# Side-chain swaps in a minibinder against an actinomycete cysteine hydrolase

The chosen site on this cysteine hydrolase from Actinomycetes mixes exposed backbone, small nonpolar patches and charged side chains. A binder must cover the nonpolar surface while compensating the polar groups for the water it displaces.

Target sequence: MPGTALLEIDFQGWIVALVDDPAVVTRAERVRVAQRARGAHLFCLRYLDADGGERGDPRSAEARFIPALAPPADALVLSKSGRDAFDDPDLETNLRIRGVAHVVLTGLLTDHGVLHAARSAHRLGFEVTVIADACRSDTAANHDAGLRALTSLGAHVR

Starting binder, 89 residues: DKEKEKERKRALRNFLLLIYELLEKRGKKPEEVSEKSIEEAIKSLKKENKEAYKFVLKQYEKQKKEYGLPTLTKKAKDFFKDLWKKSKK

Predicted starting complex, target first:
């Protein structure tokens, strides 16, 4: 079967604080456990402000990964300063060299970083699945709009 | 400074994971991790995937320059041993 990677988008302190349902963290934890049990490669992605400050410092409470989703030792960790994780060509390269053909997305915000990454992954020829319960936005309306956009681009929203 | 040190540590971690995966896929065990086995695994990638080979080789040369080959090899062996032990569970 083609290789699978789980991409966790921006589960960081300040971003989790924006969402309307912080229980999304618990659901993302469950998805991580399930996907790793199926042999998926784990990619932990995060946003760091290019200009510095607390949101640019990976050690800060604002910018660090939320403890419940801290990257395990066998997770690949990539940082970005833009909204699309695939703007860093190292992400695609690391997926390709591992034989990944299927990308599973969880993360924040549904209608921003998740949507942008899904669109780019789809354009690049990956099969894309988005786990709706493990994504959230700042409002239910924005989350729902994000899910509709994901479906329209051809992602498998589950 | 401290931010540059954090990025160096993260780059090293990502590289060591990559080496673990290459060696593990080739059936290597912790005691087989060496300068020779690492270089052979990278070289074998050339005929499998030229773009992956170029990327991995570039990272390897960068890490060798940063840490020196004996230190890098020990870090790779220690990382492999730790991760290999955990993956058996």
């Amino acid at each position: 079967m083609p290789g699978t990677a789980l991409l966790e988008i921006d589960f960081q302190g300040w971003i989790v604080a924006l969402v309307d349902d912080p229980a999304v963290v618990t659901r993302a934890e469950r998805v991580r456990v399930a996907q790793r049990a199926r042999g998926a490669h784990l990619f932990c992605l995060r946003y760091l402000d290019a200009d510095g400050g607390e949101r640019g410092d990976p050690r800060s409470a604002e910018a660090r990964f939320i403890p419940a989703l801290a990257p395990p030792a066998d997770a690949l960790v990539l940082s970005k300063s833009g909204r699309d994780a695939f703007d860093d060509p190292d992400l695609e390269t690391n997926l390709r060299i591992r034989g990944v053909a299927h990308v599973v997305l969880t993360g924040l915000l549904t209608d921003h970083g998740v949507l942008h990454a899904a669109r780019s992954a789809h354009r690049l020829g990956f099969e894309v699945t988005v786990i709706a319960d493990a994504c959230r936005s700042d409002t239910a309306a924005n989350h729902d709009a994000g899910l509709r956009a994901l479906t329209s681009l051809g992602a498998h929203v589950r | 400074d401290k931010e540059k040190e954090k990025e160096r540590k993260r780059a090293l971690r990502n590289f060591l994971l990559l080496i673990y995966e290459l060696l593990e896929k080739r059936g290597k065990k912790p005691e087989e991790v060496s300068e020779k086995s690492i270089e052979e695994a990278i070289k074998s990638l050339k005929k499998e995937n030229k773009e992956a080979y170029k990327f991995v080789l570039k990272q390897y040369e960068k890490q060798k320059k940063e840490y020196g080959l004996p230190t890098l090899t020990k870090k790779a062996k220690d990382f492999f041993k730790d991760l290999w032990k955990k993956s058996k569970k």

All structures and binding changes here are computed, not measured. Each mutant is built from and compared with the reference, the best design up to that point. Swaps always refer to binder residues.

## Helix 1 along the target's loop and strand

R13I, compared with the starting reference, is predicted to reduce affinity greatly. Binder Arg13, in helix 1, donates a hydrogen bond to the backbone of target Pro72 and rests against Ala73. The short, branched isoleucine cannot supply that bond, a plausible cost, although the mutant yields no reliable bound structure to inspect.

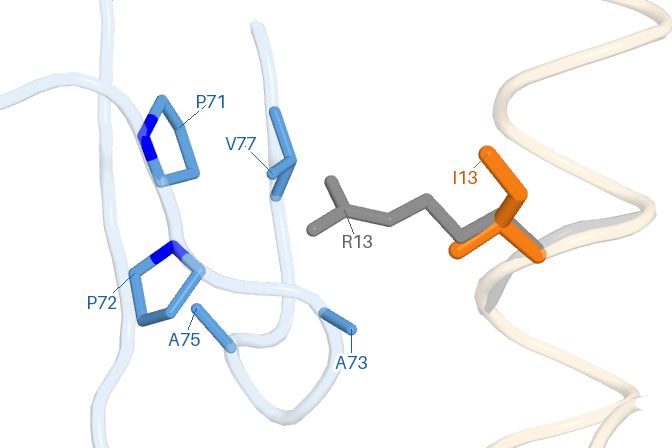
R13I overlaid on the reference pose near target Pro72, Ala73 and Ala75, with the old side chain gray, the new one orange and target residues blue. These views use one predicted model apiece and draw its polar contacts as dashes; the text follows the consensus of the predictions, so the two can differ.

With R13Y introduced, predicted affinity falls steeply. Again the binder cannot be placed with confidence. Tyrosine can donate a hydrogen bond, but its rigid ring may be unable to follow arginine's path to the backbone of the target loop.

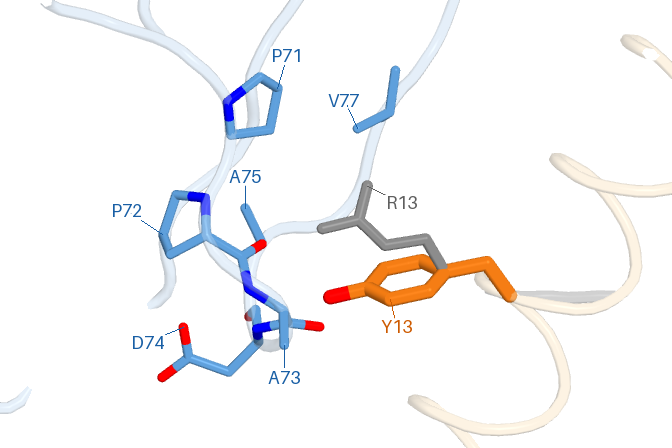
R13Y overlaid on the reference pose near target Pro72, Ala73 and Asp74.

Here R10K+R13H+F79I lowers modelled binding. Binder Lys10 keeps the contact with target Val77 and avoids the close approach that Arg10 makes to the like-charged target Arg46. His13 hydrogen-bonds to the backbone of target Ala73 and Ala75 instead of Pro72, while Ile79, in helix 4, loses phenylalanine's faint contact with Ala73. The swaps cannot be separated, but backbone bonds from position 13 do not by themselves ensure a favorable result.

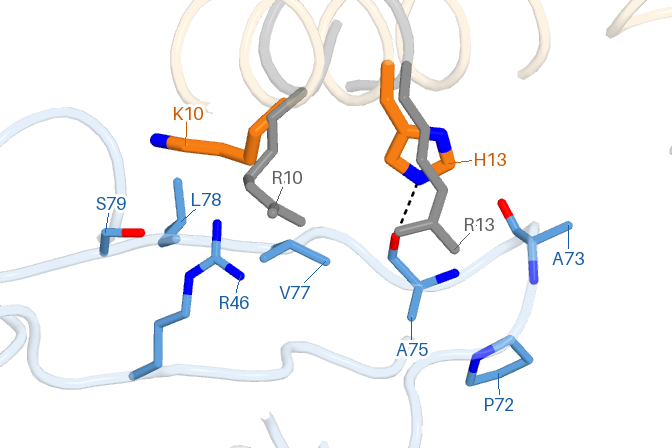
R10K and R13H with target Arg46, Pro72, Ala73, Ala75 and Val77.

E21R is predicted to reduce affinity sharply. Binder Glu21, further along helix 1, forms a salt bridge with target Arg98. The mutant has no dependable docking arrangement, probably because reversing the charge turns that attraction into repulsion.

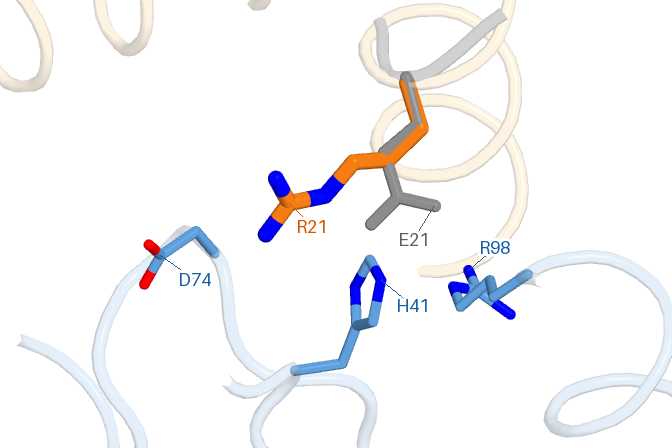
E21R overlaid on the reference pose near target His41, Asp74 and Arg98.

## Helices 4 and 1 around target Ala73 and Asp74

With L83F introduced, computed affinity drops markedly. Binder Leu83, in helix 4, lies against target Ala73 and Asp74. No trustworthy complex emerges for phenylalanine, whose broad ring may not fit against this loop.

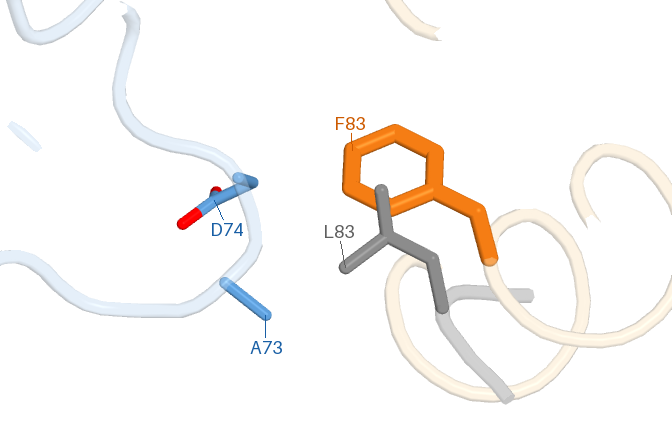
L83F beside target Ala73 and Asp74.

Here K2R+R13L+L83R lowers predicted binding. Binder Arg2 loses lysine's marginal contact with target Arg59, and Arg83 has no persistent partner. Leu13 touches target Ala73 and Asp74 but cannot bond to the backbone. The binder also shifts: its Arg10 now hydrogen-bonds to the backbone of target Pro71, Pro72 and Ala75, while its Asn14 loses the bond to Val77 and its Leu17 leaves Asp74 and Ala75. The new bonds apparently fail to make up for these losses.

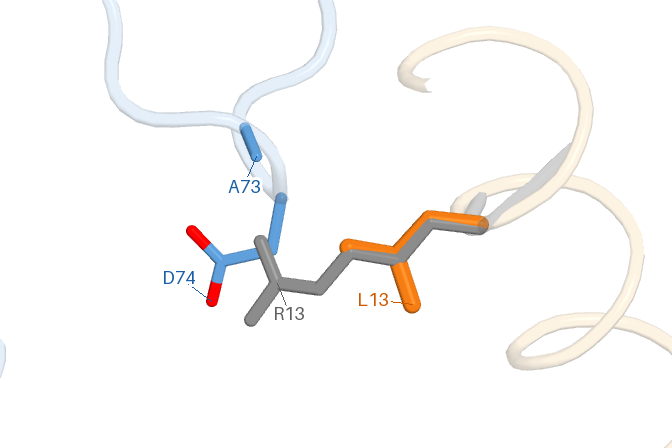
R13L near target Ala73 and Asp74, with the reference binder overlaid on the mutant's pose.

L83W, compared with the reference, is predicted to reduce affinity severely. Tryptophan, like phenylalanine, leaves the binding mode unresolved. Together the two suggest that leucine's place beside target Ala73 and Asp74 cannot accommodate an aromatic ring.

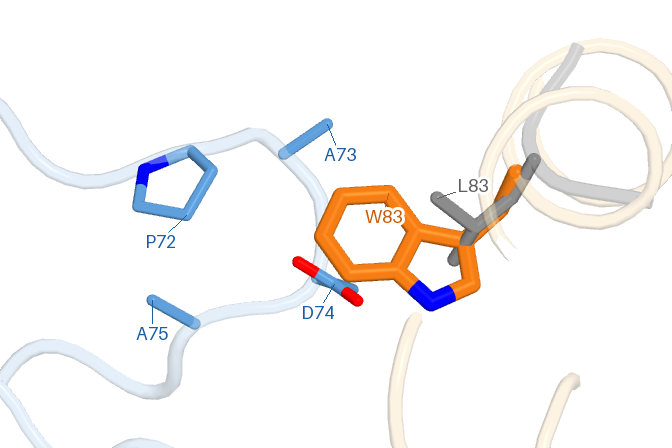
L83W overlaid on the reference pose near target Pro72 through Ala75.

With L17M+L18M+E21L introduced, modelled affinity falls far below that of the reference. In helix 1, Leu17 normally covers target Asp74, Ala75 and Leu76, Leu18 meets Ile97, and Glu21 pairs with Arg98. The mutant gives no credible complex. Losing the salt bridge is a likely contributor, given E21R, but the more flexible methionines may also matter.

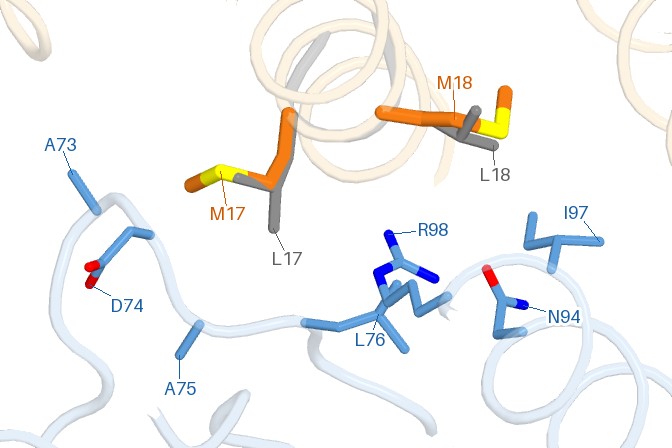
L17M and L18M overlaid on the reference pose near target Asp74, Ala75, Leu76 and Ile97.

## Helix 3 against the target helix

Here F55Y keeps predicted binding about steady. Binder Phe55, in helix 3, lies across target Thr93, Asn94 and Ile97. Tyrosine retains these contacts, reaches Asp90 and adds a hydrogen bond to Asn94. That bond may only repay the cost of taking the hydroxyl out of water. The reference keeps Phe55.

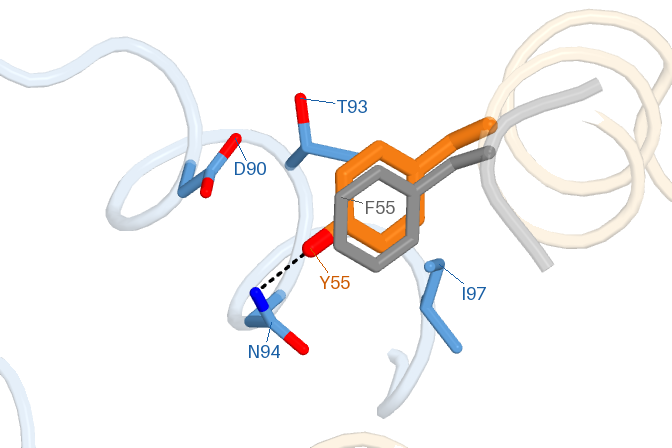
F55Y with target Asp90, Thr93, Asn94 and Ile97.

## Early helix 1 near target Arg46 and Arg59

R10Q is predicted to enhance affinity greatly. Binder Arg10 touches target Val77 but brings its positive charge close to target Arg46. Glutamine keeps the Val77 contact and offers a neutral amide that can both donate and accept hydrogen bonds. Relief of repulsion is the likely explanation; the earlier lysine, tested only alongside other swaps, still carries the charge. This mutant becomes the reference.

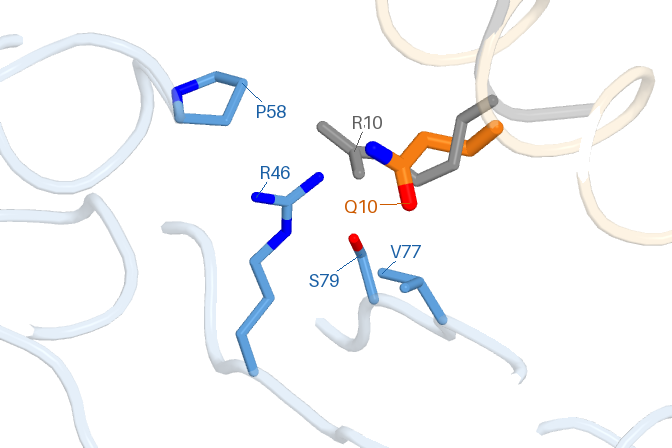
R10Q with target Arg46, Pro58, Val77 and Ser79.

With K6E introduced, computed affinity rises. Binder Lys6, a turn earlier in helix 1, rests on target Pro58 in the reference and sits near the like-charged Arg59 in the starting design. Glutamate contacts both residues, and its negative charge presumably suits the neighboring arginine better. K6E is carried forward with R10Q.

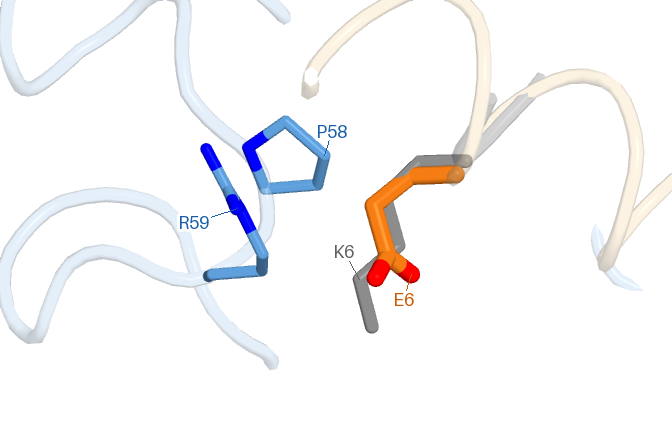
K6E with target Pro58 and Arg59.

## Contacts around the rim of the interface

Here N49Y lowers modelled binding. Binder Asn49, in a loop, only grazes target Ile97. Tyrosine settles against Arg96 and Ile97, but binder Phe55 loses its contact with target Asn94. The added ring may therefore gain surface at the expense of the existing helix 3 fit.

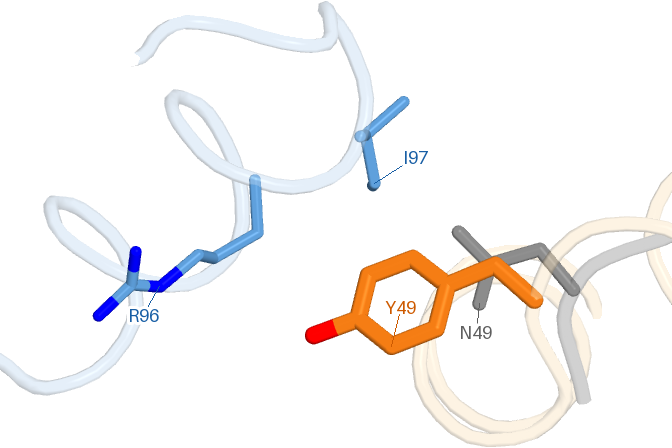
N49Y with target Arg96 and Ile97.

E6V+L18F+L83R, compared with the reference, is predicted to reduce affinity substantially. Binder Val6 keeps target Pro58 but gives up both the negative charge and the Arg59 contact. Phe18 meets target Ile97 as leucine does, and Arg83 only brushes Ala73 and Asp74. The changes at positions 6 and 83 are plausible causes, though neither is isolated.

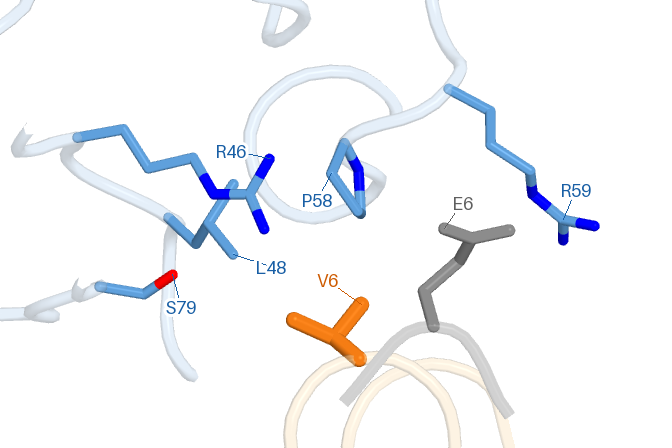
E6V with target Arg46, Pro58 and Arg59.

With F79Y introduced, predicted affinity holds roughly steady. Binder Phe79, in helix 4, is just within reach of target Ala73, and tyrosine adds a hydrogen bond to that residue's backbone. At the interface edge, such a bond may be worth little more than one to water. The swap is not kept.

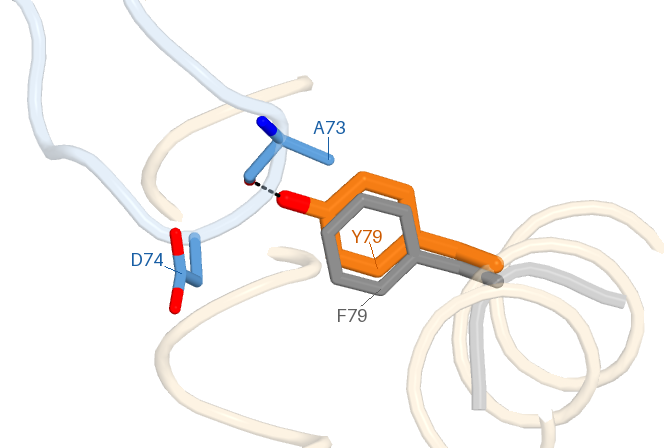
F79Y with target Ala73 and Asp74.

Here L83V leaves computed binding about the same. The shorter valine only skims target Ala73 and Asp74, where leucine makes fuller contact. Position 83 thus seems to tolerate a smaller aliphatic side chain much better than a ring. Leucine stays in the reference.

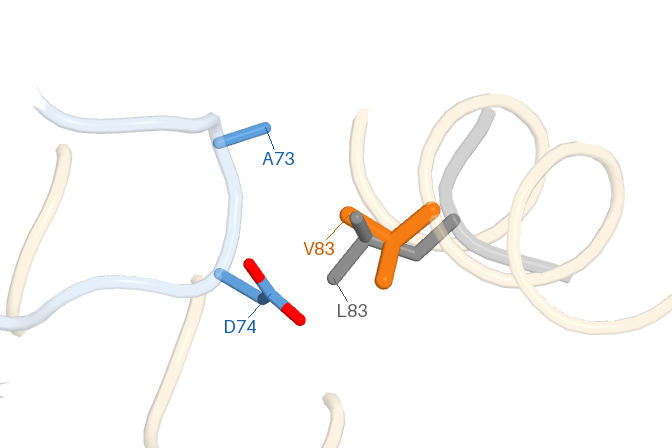
L83V with target Ala73 and Asp74.

## The start of helix 1 and its partners

E3Y is predicted to preserve affinity, with no clear gain. Binder Glu3 has only glancing contact with target Gly56 and Asp57. Tyrosine lies along Gly56, Asp57 and Pro58 and hydrogen-bonds to the backbone of Gly53. The contacts do not explain why this extra coverage brings no benefit, and the swap is not retained.

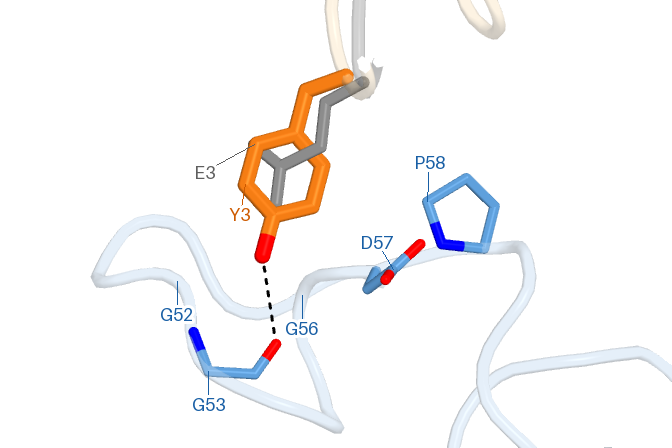
E3Y with target Gly53, Gly56, Asp57 and Pro58.

With E3R+A52G+L83M introduced, modelled affinity rises. Binder Arg3 extends across target Leu48 and Pro58 and hydrogen-bonds to the backbone of Asp49 and Gly56. Gly52, in helix 3, loses most of alanine's contact with target Ile97, while the flexible Met83 keeps leucine's contacts with Ala73 and Asp74. Arg3 is the most visible addition, but the gain belongs to the combination, particularly since added contacts did not help E3Y. All three swaps are carried forward.

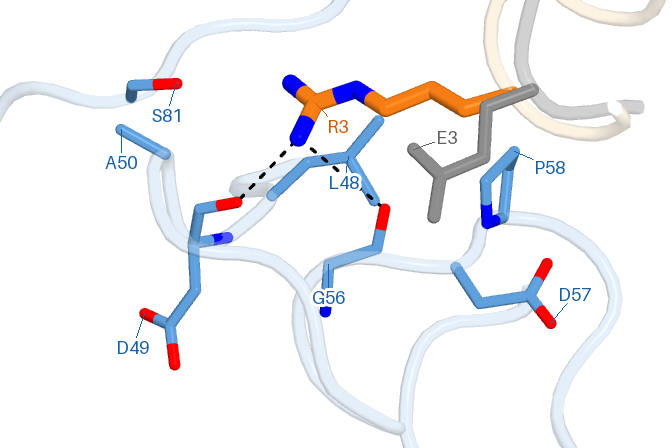
E3R with target Leu48, Asp49, Gly56 and Pro58.

## The whole interface

The best design carries E3R+K6E+R10Q+A52G+L83M and is predicted to bind far better than the starting design, with a confidently modelled interface.

Final sequence: DKRKEEERKQALRNFLLLIYELLEKRGKKPEEVSEKSIEEAIKSLKKENKEGYKFVLKQYEKQKKEYGLPTLTKKAKDFFKDMWKKSKK

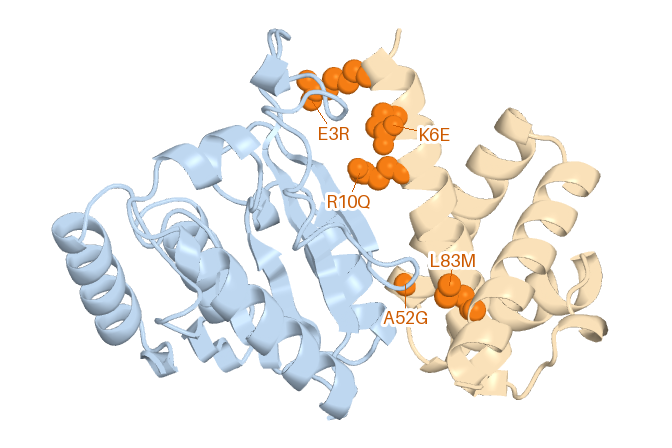
The final complex, with the target pale blue, the binder pale orange and side chains that differ from the start as orange spheres.

The predictions favor a helix 1 that complements the target's arginines. The clearest gain comes from a neutral amide at binder position 10: in the final model, Gln10 hydrogen-bonds to target Arg46, Ser79 and the Val77 backbone. Acidic side chains suit positions 6 and 21, where binder Glu6, together with Glu5, pairs with target Arg59 and Glu21 pairs with Arg98.

Where the target offers backbone, the models favor hydrogen-bond donors with the right reach. Binder Arg13 bonds to target Pro72 and Ala75, and every mutant replacing it fares worse. Binder Asn14 bonds to Val77, and Arg3, supported only in combination, reaches Asp49 and Gly56.

Nonpolar contact comes from binder Leu17 over target Asp74 to Leu76, Leu18 against Ile97, and phenylalanine or tyrosine at position 55 against the helix bearing Thr93 and Ile97. Position 83 appears to need a non-aromatic, nonpolar side chain such as leucine, valine or methionine.

The predictions argue against arginine at positions 10 and 21, aromatic rings at 83 and tyrosine at 49. They also give little reason to pursue extra hydrogen bonds at the rim for their own sake, since tyrosines at 3, 55 and 79 each form one without a clear gain in computed affinity.